Engineer: The site on this bacterial ammonia monooxygenase mixes oily side chains, strand backbone and an acidic tail. How does one antibody Fv satisfy all three?

The target: MAKLMEIINGKTFSHIFFCPGCQCGHGVNVKPDNQAPVWTLVGTLDNPTVQPSIRVQSGNEHGPTVCHSFITDGKIQFLSDCTHALAGQTVELPDMDD

The starting Fv, with each chain numbered sequentially: VH: QVQLVQSGAEVKKPGSSVKVSCKASGGSLSDMGISWVRQAPGQGLEWMGWILPALDITNYAQKFQGRVIITADESSNTAYMELNSLKSEDTAVYYCAKSFFKILSPGSFLFLNIFDIWGQGTMVTVSS VL: DIVLTQTPLSLPVSLGDQASISCRSSQSLLSSNGENRLHWYLQKPGQSPKLLIYKASNRFSGVPDRFSGSGSGTDFTLKISRVEAEDLGVYFCSQSSYMTTVTFGAGTKLELK

Predicted starting complex, target first:
Amino acid sequence: MAKLMEIINGKTFSHIFFCPGCQCGHGVNVKPDNQAPVWTLVGTLDNPTVQPSIRVQSGNEHGPTVCHSFITDGKIQFLSDCTHALAGQTVELPDMDD
Amino acid sequence: QVQLVQSGAEVKKPGSSVKVSCKASGGSLSDMGISWVRQAPGQGLEWMGWILPALDITNYAQKFQGRVIITADESSNTAYMELNSLKSEDTAVYYCAKSFFKILSPGSFLFLNIFDIWGQGTMVTVSS
Amino acid sequence: DIVLTQTPLSLPVSLGDQASISCRSSQSLLSSNGENRLHWYLQKPGQSPKLLIYKASNRFSGVPDRFSGSGSGTDFTLKISRVEAEDLGVYFCSQSSYMTTVTFGAGTKLELK
């Protein structure tokens, strides 16, 4: 099962994944023609590597939130500046069916 | 409160297509996901696919891939499901259902396929 | 694909009985944050399905407290402490892991003896 889902018509995101740290969807873009920052995707959707790091900044009722990660060979490595419980850990990126 | 109102019953011949509408009120399609679920007479529920209108992405059940097209028109606040190459086994009630969706920030969104609001259903009968 | 198996398929009851419906998943539905992505719907005769329980044990708004959900991982149960006439219909469990597919159980028909 794929760990990234490709979005054919996506204008902001070309791919999405489930973040086990945030328990929500995150998106990245690999299409240079989109009006959005551009990442590089190598490998397969089952075993992806996405470069550079992915940093998502948001907020909740407890203040600002940060999710900062690398996706490498189908694993997601959370950097220590994440505000969620998986900060500093590396886990398998979930399959989109999981 | 959000409500979903579907188009009326259809009678179709095999090989034709049907397009069912699902109009939302009390909330914007950009703040929800829409799934389509069908139920053949006397049978259980069968998920067909979903759309996230704000992100313009769709996902279809494998069984319907290539025959189903799910779309949304945000200006009319209406989602659509089109099923092509109809067969008698496609005779069913077709429901649209709202799921939870919210953009959290650039690059982040919440989506939970938990259906809190259902349309009234649209009977589609396929017979020769 | 995740398969949901409901038992029994038909559950005859008298009003006032306790009722128990099982849903078993072919794969664990427990997410890394401790939530089970297993939900229960009731379809009363002639009506659209309605959400009863989400994430295994949370009653949806307006659902009476005689309904309770329990279980984790692969084995889940819906209980009705005192069946009322308005509870008759077909109960479906559903899974919705992540952002991809949705699966329903075959349904359990709660009906009068």
């Amino acid at each position: 099962m794929a760990k990234l889902m490709e979005i054919i018509n996506g204008k902001t995101f070309s791919h999405i994944f489930f973040c086990p740290g945030c328990q929500c969807g995150h998106g990245v873009n690999v299409k240079p023609d989109n009006q959005a920052p551009v990442w590089t995707l190598v490998g397969t959707l089952d075993n992806p590597t996405v470069q550079p790091s992915i940093r998502v900044q948001s907020g909740n009722e407890h203040g600002p939130t940060v999710c900062h990660s690398f996706i490498t060979d189908g694993k997601i490595q959370f950097l220590s500046d994440c505000t969620h419980a998986l900060a500093g850990q590396t886990v398998e990126l979930p399959d989109m069916d999981d | 409160q959000v409500q979903l109102v579907q188009s009326g019953a259809e009678v179709k011949k095999p090989g034709s297509s049907v397009k069912v509408s699902c109009k939302a009120s009390g909330g914007s399609l950009s703040d929800m996901g829409i799934s389509w679920v069908r139920q053949a007479p006397g049978q259980g529920l069968e998920w067909m696919g979903w759309i996230l209108p704000a992100l313009d992405i769709t996902n279809y059940a494998q069984k319907f891939q290539g025959r189903v097209i799910i779309t949304a028109d945000e200006s009319s606040n209406t989602a659509y499901m089109e099923l092509n190459s109809l067969k008698s086994e496609d005779t069913a009630v077709y429901y649209c259902a709202k799921s939870f969706f919210k953009i959290l920030s650039p690059g982040s969104f919440l989506f939970l396929n938990i259906f809190d609001i259902w349309g009234q259903g649209t009977m589609v009968t396929v017979s020769s | 694909d995740i398969v949901l198996t409901q038992t029994p398929l038909s559950l005859p009851v008298s009003l006032g009985d306790q009722a128990s419906i099982s849903c078993r998943s072919s794969q664990s539905l427990l997410s890394s944050n401790g939530e089970n992505r297993l939900h229960w719907y009731l379809q009363k005769p002639g009506q659209s399905p309605k959400l009863l329980i989400y994430k295994a044990s949370n009653r949806f708004s307006g659902v009476p407290d005689r309904f309770s959900g329990s279980g984790s991982g692969t084995d889940f149960t819906l209980k009705i402490s005192r069946v009322e006439a308005e509870d008759l219909g077909v109960y479906f469990c559903s899974q919705s892991s992540y952002m991809t597919t949705v699966t329903f159980g075959a349904g359990t028909k709660l009906e009068l003896k």

Analyst: These structures and outcomes all come from prediction, with no laboratory measurement behind them. Initially, heavy-chain CDR-H3 lies against the target's strands, CDR-H2 covers target Met5 and Ile7, and light-chain CDR-L3 reaches the tail.

Engineer: Will serine in place of heavy-chain Phe109, with asparagine in place of light-chain Ser32, let the binder engage more strongly?

Analyst: No, far less strongly, by prediction. Phe109 rests against target Phe13, Ile16 and Gly25, pairing backbones with Gly25, while Ser32 hydrogen-bonds to target Pro20's backbone. The variant has no reliable pose. Losing the ring may matter, but the two substitutions can't be separated.

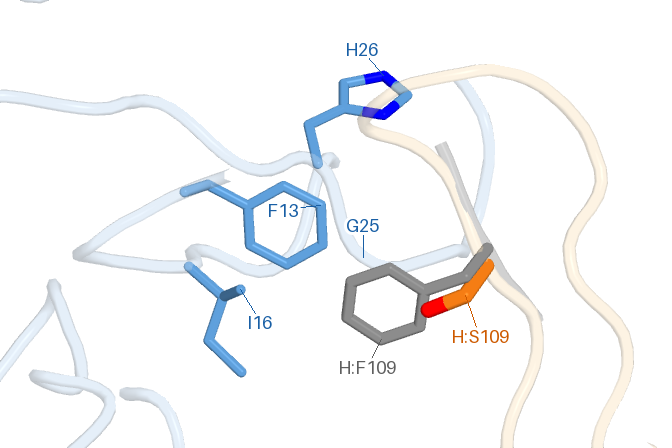
Serine in place of heavy-chain Phe109 near target Phe13, Ile16 and Gly25, with the old side chain gray, the new orange and target residues blue. Throughout, dashed lines are the polar contacts of just the one model drawn; the text goes by what most predictions agree on, which may be fewer bonds.

Engineer: Which way does glutamate in place of heavy-chain Asp56 shift affinity?

Analyst: Neither way; predicted affinity is about unchanged. This CDR-H2 aspartate has no consistent contact, and the longer glutamate only grazes target Lys11. The start remains the current lead.

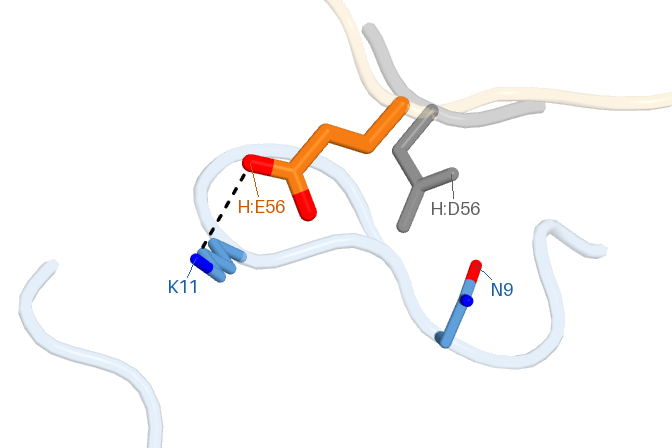
Glutamate in place of heavy-chain Asp56, with target Asn9 and Lys11.

Engineer: Are phenylalanine in place of light-chain Met99 and arginine in place of light-chain Thr101 worth keeping?

Analyst: Yes, predicted binding improves, making this the current lead. Met99 touches target Ile16 and Met96; the ring adds Phe17, Phe18 and Gly25, plausibly filling that hydrophobic patch better. Arg101 brushes target Asp97, where threonine makes no lasting contact. The credit belongs to the pair.

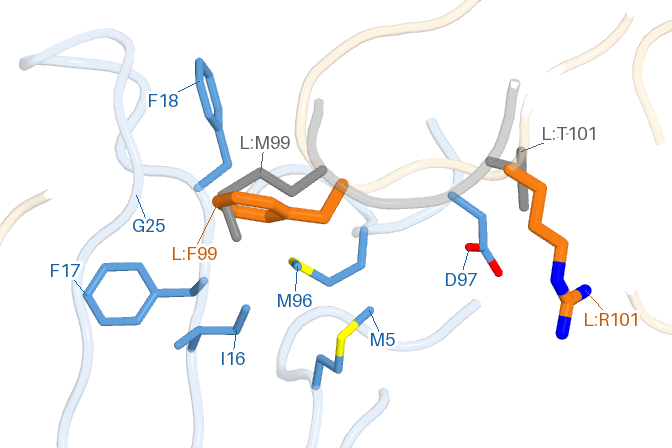
Phenylalanine in place of light-chain Met99 and arginine in place of Thr101, with target Ile16, Phe18, Met96 and Asp97.

Engineer: How does leucine in place of light-chain Phe99 change binding?

Analyst: It erodes modelled binding. Leucine retains target Met96 but loses Ile16, Phe17, Phe18 and Gly25. It seems too small to span the patch, so phenylalanine stays.

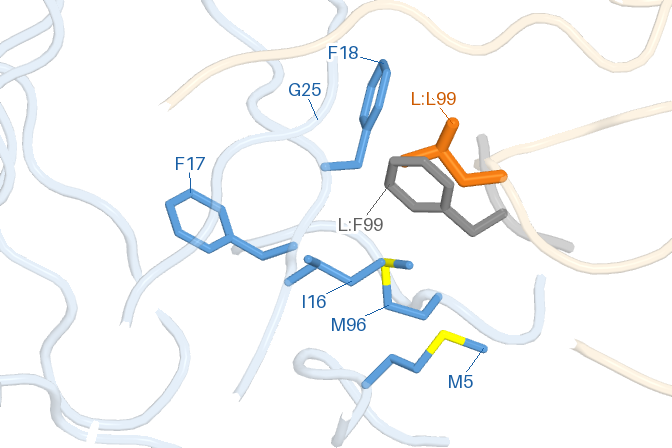
Leucine in place of light-chain Phe99, with target Ile16, Phe18 and Met96.

Engineer: Compared with the current lead, does lysine in place of light-chain Tyr98 improve binding?

Analyst: No, computed binding is on a par. Tyrosine lies against target Phe18 and Asp98. Lysine keeps both, adds Met96 and hydrogen-bonds to the Asp98 backbone, perhaps offsetting the lost ring. Tyrosine stays.

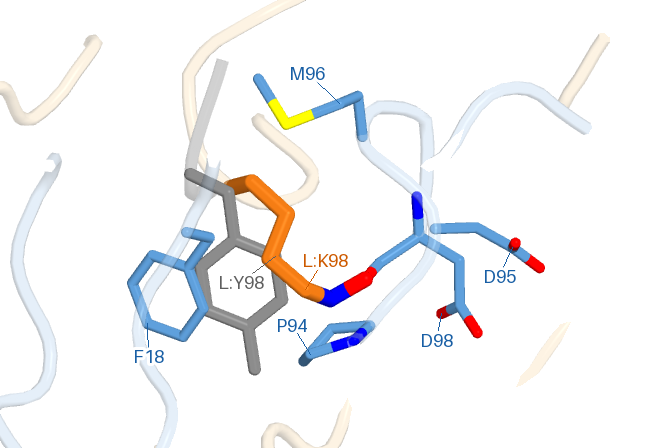
Lysine in place of light-chain Tyr98, with target Phe18, Met96 and Asp98.

Engineer: Should I expect glutamine in place of heavy-chain Asn113 to boost binding?

Analyst: Yes, a large boost is predicted, and it becomes the current lead. Neither residue holds a target contact from this CDR-H3 position. Elsewhere, light-chain Tyr98 and Phe99 gain backbone hydrogen bonds with target Asp98 and Met96, respectively. The effect looks indirect, perhaps through how the loops settle together.

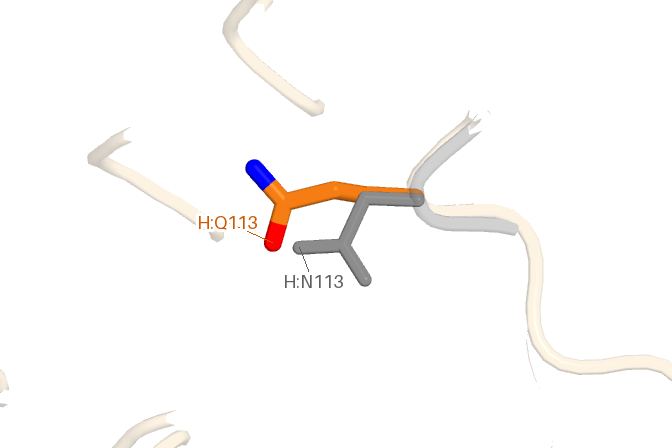
Glutamine in place of heavy-chain Asn113, with no target residue close enough to draw.

Engineer: Will tyrosine in place of heavy-chain Ser105, with asparagine in place of light-chain Arg101, strengthen engagement?

Analyst: No, predicted engagement is far weaker. Tyrosine still touches target Ser58 but loses serine's hydrogen bond to the Gln57 backbone, and asparagine gives up arginine's contact with target Asp97. Both recently gained backbone bonds to the tail also vanish. Either substitution could be responsible, and neither is kept.

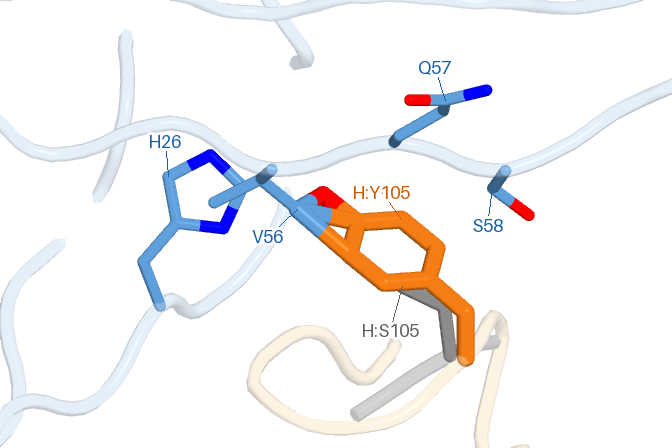
Tyrosine in place of heavy-chain Ser105, with target Gln57 and Ser58.

Engineer: In which direction does lysine in place of heavy-chain Phe109 move affinity?

Analyst: Sharply downward, in the prediction. No dependable pose emerges. A charged amine probably suits the oily surface of target Phe13 and Ile16 poorly, and the ring's packing is sacrificed.

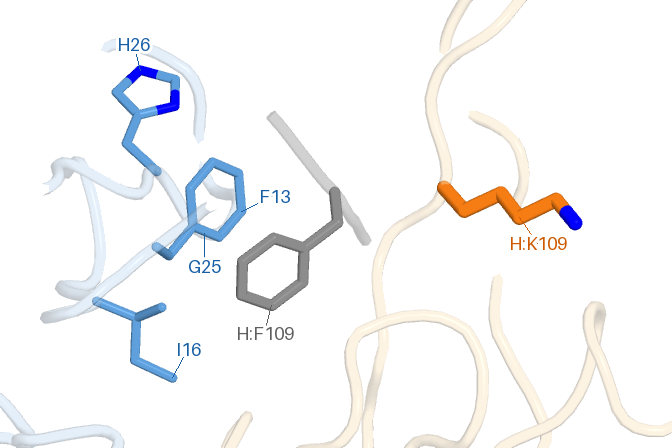
Lysine in place of heavy-chain Phe109, laid onto the earlier design's pose, with target Phe13, Ile16 and Gly25.

Engineer: Is tryptophan in place of light-chain Phe99 worth adopting?

Analyst: No, predicted binding declines steeply. Tryptophan covers the same patch and touches target Gly25, but the backbone bond with target Met96 goes, as does light-chain Tyr98's hold on target Asp98. With leucine also worse, I infer a fit that favors phenylalanine's size.

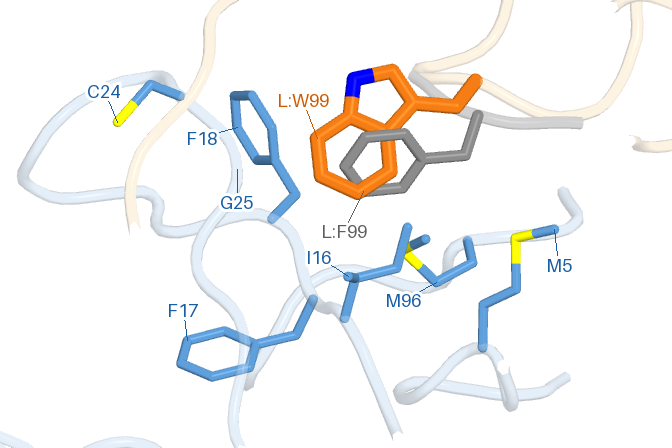
Tryptophan in place of light-chain Phe99, with target Ile16, Phe18, Gly25 and Met96.

Engineer: What does leucine in place of heavy-chain Trp50 do to binding?

Analyst: It weakens computed binding. The broad CDR-H2 ring rests on target Met5, which leucine apparently can't reach. Light-chain Phe99 picks up Met5 but leaves target Phe17 and Phe18. Tryptophan stays.

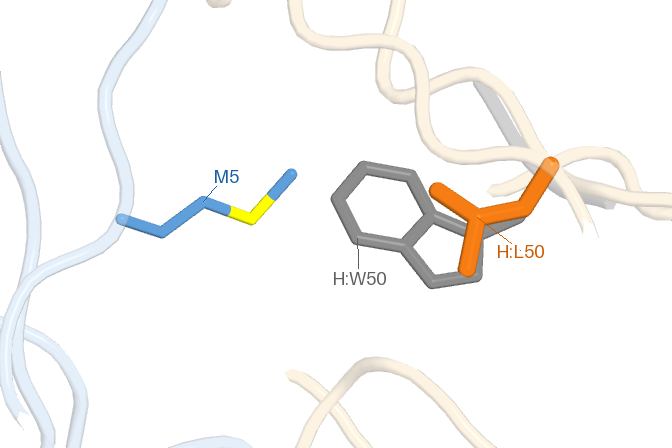
Leucine in place of heavy-chain Trp50, with target Met5.

Engineer: Does tyrosine in place of heavy-chain Ser108 improve on the current lead?

Analyst: No, modelled binding falls a long way. Serine only skims the target, whereas tyrosine presses on target Cys22, Cys24, His26, Val56 and Ser58. Meanwhile heavy-chain Leu104 loses target Cys24, heavy-chain Gly107 its bond to target His26, and light-chain Asn33 its bond to target Gln23. The ring seems to displace its neighbors.

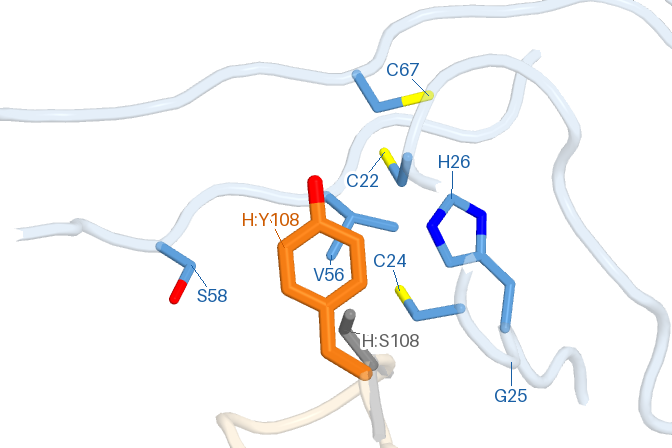
Tyrosine in place of heavy-chain Ser108, with target Cys22, Cys24, His26 and Val56.

Engineer: Should I expect a boost from tyrosine in place of light-chain Arg37?

Analyst: No, expect a large decline. This CDR-L1 arginine lies against target Asp98, where positive charge plausibly helps; tyrosine merely grazes target Gln23. Light-chain Ser32 also loses its bond to Gln23, and light-chain Tyr98 releases Asp98.

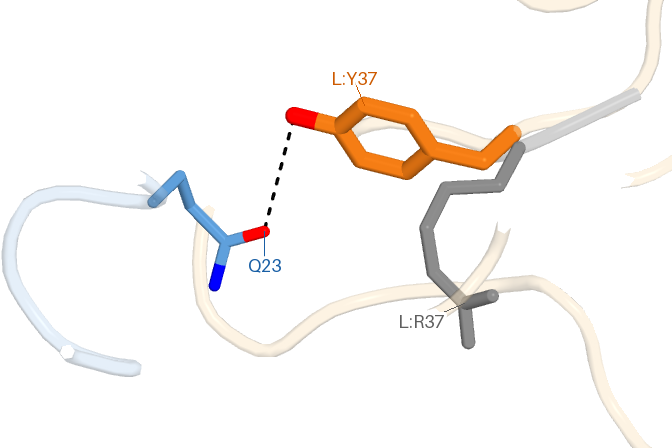
Tyrosine in place of light-chain Arg37 near target Gln23, with the old binder laid onto the new pose.

Engineer: Will glutamine in place of heavy-chain Gly107 let the binder engage more strongly?

Analyst: Yes, more strongly in the prediction, so this is now the current lead. Glutamine preserves glycine's backbone pairing with target Gly27 and reaches target Trp39 and Val56. That added packing appears to outweigh two lost hydrogen bonds, from this position to target His26 and from heavy-chain Ser105 to target Gln57.

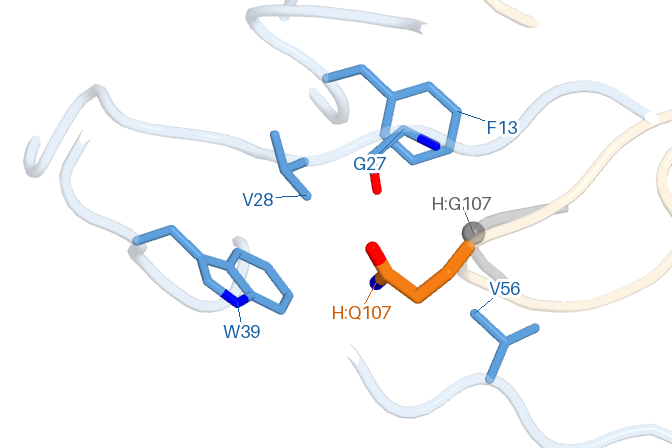
Glutamine in place of heavy-chain Gly107, with target Gly27, Trp39 and Val56.

Engineer: Which way does tyrosine in place of light-chain Ser97 shift affinity?

Analyst: Upward; predicted affinity rises, and it becomes the current lead. Serine touches target Asp97, yet tyrosine has no stable contact. The backbones of light-chain Asp1 and Ile2 now hydrogen-bond to target Asp98, although this brings two acids close. Light-chain Tyr98 loses target Phe18 and its backbone bond with Asp98, and light-chain Phe99 loses target Ile16. The tail may be reseated, but these trades don't clearly explain the gain.

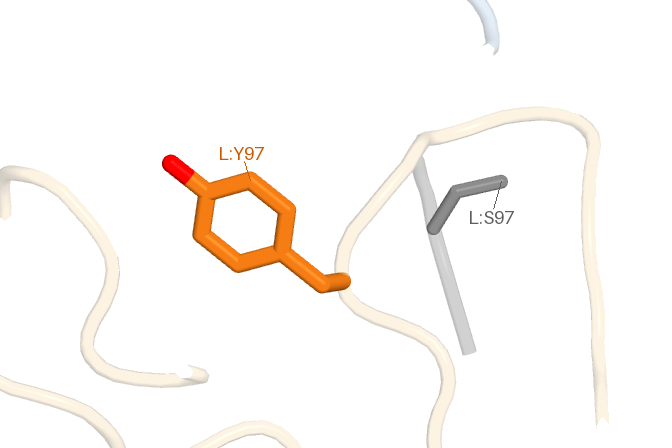
Tyrosine in place of light-chain Ser97, with the old binder laid onto the new pose and no target residue close enough to draw.

Engineer: Would methionine in place of heavy-chain Gln107, with tyrosine in place of light-chain Thr100, be worth keeping?

Analyst: No, computed binding drops greatly. Methionine keeps glutamine's contacts with target Gly27 and Trp39 and touches Val56. Tyrosine trades threonine's hydrogen bonds to the target Met96 backbone for one to Asp95. Light-chain Arg101 gains a salt bridge with target Asp98, but light-chain Asp1 and Ile2 let go of it. I suspect the disturbed tail, though neither substitution is tested alone.

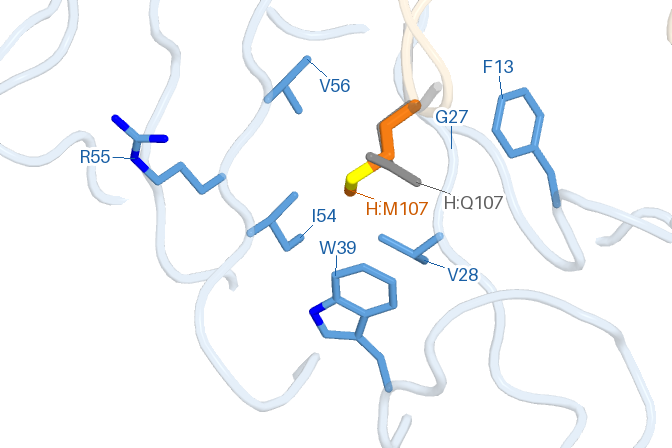
Methionine in place of heavy-chain Gln107, with target Gly27, Trp39 and Val56.

Engineer: How does histidine in place of light-chain Tyr98 affect binding?

Analyst: It erodes predicted binding severely. Tyrosine now lies along target Asp95 through Asp98, while histidine touches only Pro94, and light-chain Thr100 loses its backbone pairing with target Met96. Since lysine is tolerated in an earlier lead, reaching the tail may matter more than having a ring.

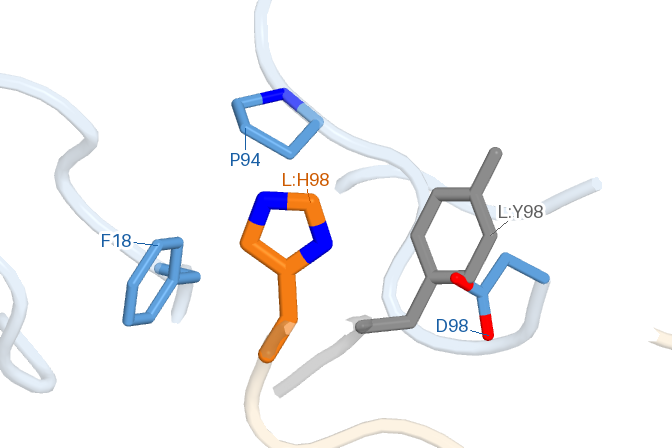
Histidine in place of light-chain Tyr98 near target Phe18, Pro94 and Asp98, with the old binder laid onto the new pose.

Engineer: Against the current lead, does leucine in place of heavy-chain Phe109 improve binding?

Analyst: No, modelled binding declines markedly. Leucine retains the packing on target Phe13, Ile16 and Gly25 and the backbone bond, so its own contacts don't explain this. Heavy-chain Leu55, Ile57 and Asn59 lose target Phe13, Ile16 and Met5, respectively, suggesting that the ring helps seat CDR-H2.

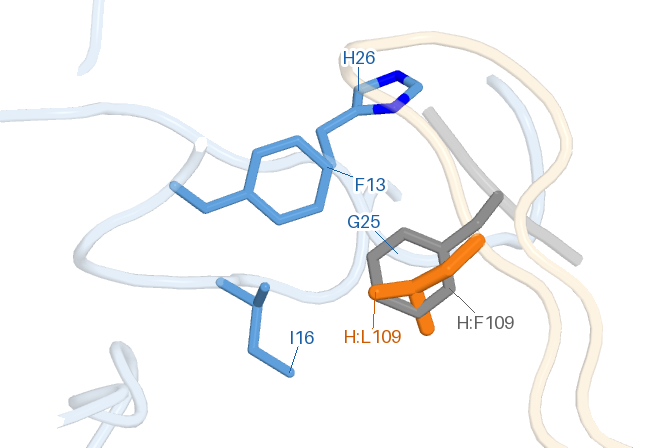
Leucine in place of heavy-chain Phe109, with target Phe13, Ile16 and Gly25.

Engineer: Should I expect histidine in place of light-chain Arg37, with glycine in place of light-chain Arg101, to boost binding?

Analyst: No, expect a decline. Arg37's hydrogen bond to target Gln23 and Arg101's contact with target Asp97 disappear, and neither replacement keeps hold of the target. Losing reach and positive charge near an acidic tail may hurt, but I can't apportion the effect.

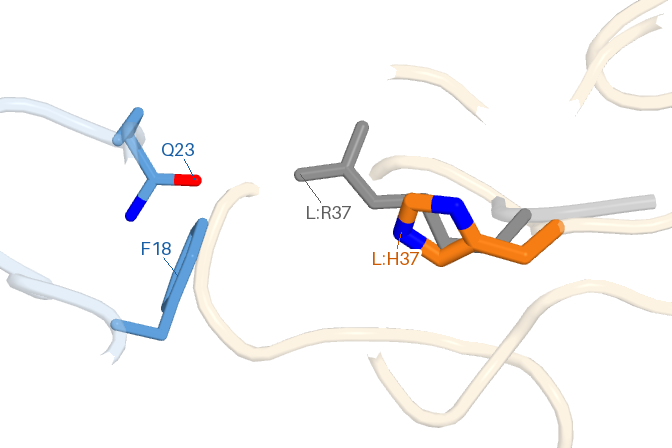
Histidine in place of light-chain Arg37, with target Phe18 and Gln23.

Engineer: Which design comes out best overall?

Analyst: The current lead, with heavy-chain Gln107 and Gln113 and light-chain Tyr97, Phe99 and Arg101. Its interface is confidently modelled, and its predicted binding is far better than the start's.

Its sequence: VH: QVQLVQSGAEVKKPGSSVKVSCKASGGSLSDMGISWVRQAPGQGLEWMGWILPALDITNYAQKFQGRVIITADESSNTAYMELNSLKSEDTAVYYCAKSFFKILSPQSFLFLQIFDIWGQGTMVTVSS VL: DIVLTQTPLSLPVSLGDQASISCRSSQSLLSSNGENRLHWYLQKPGQSPKLLIYKASNRFSGVPDRFSGSGSGTDFTLKISRVEAEDLGVYFCSQSYYFTRVTFGAGTKLELK

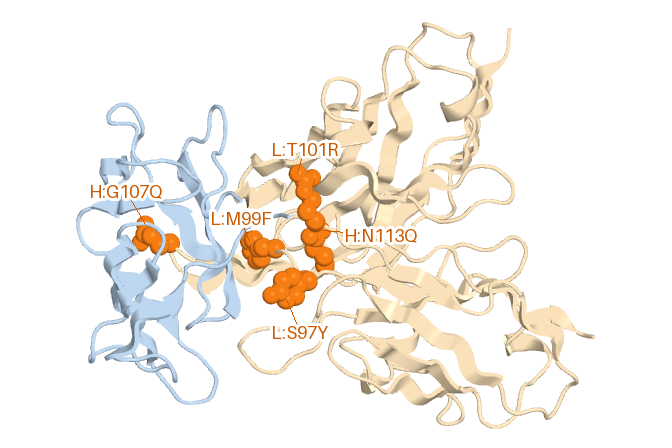
The whole final complex, with the target pale blue, the binder pale orange and side chains that differ from the start as orange spheres.

Engineer: What does this target want from a binder?

Analyst: For its hydrophobic surface, the predictions favor phenylalanine at heavy-chain 109 against target Phe13 and Ile16, phenylalanine at light-chain 99 against target Phe18 and Met96, and tryptophan at heavy-chain 50 on target Met5. Along the strands, they favor backbone pairing with target Gly25 and Gly27, glutamine at heavy-chain 107 and a small residue at 108.

Around target Gln23 and the tail, they favor keeping light-chain Asn33, Arg37, Tyr98, Thr100 and Arg101, though the last two are only changed alongside other substitutions. Heavy-chain Gln113 and light-chain Tyr97 seem to help indirectly. They disfavor leucine at any of the three aromatic anchors, charge at heavy-chain 109, and bulk that gains contacts at the expense of neighboring hydrogen bonds.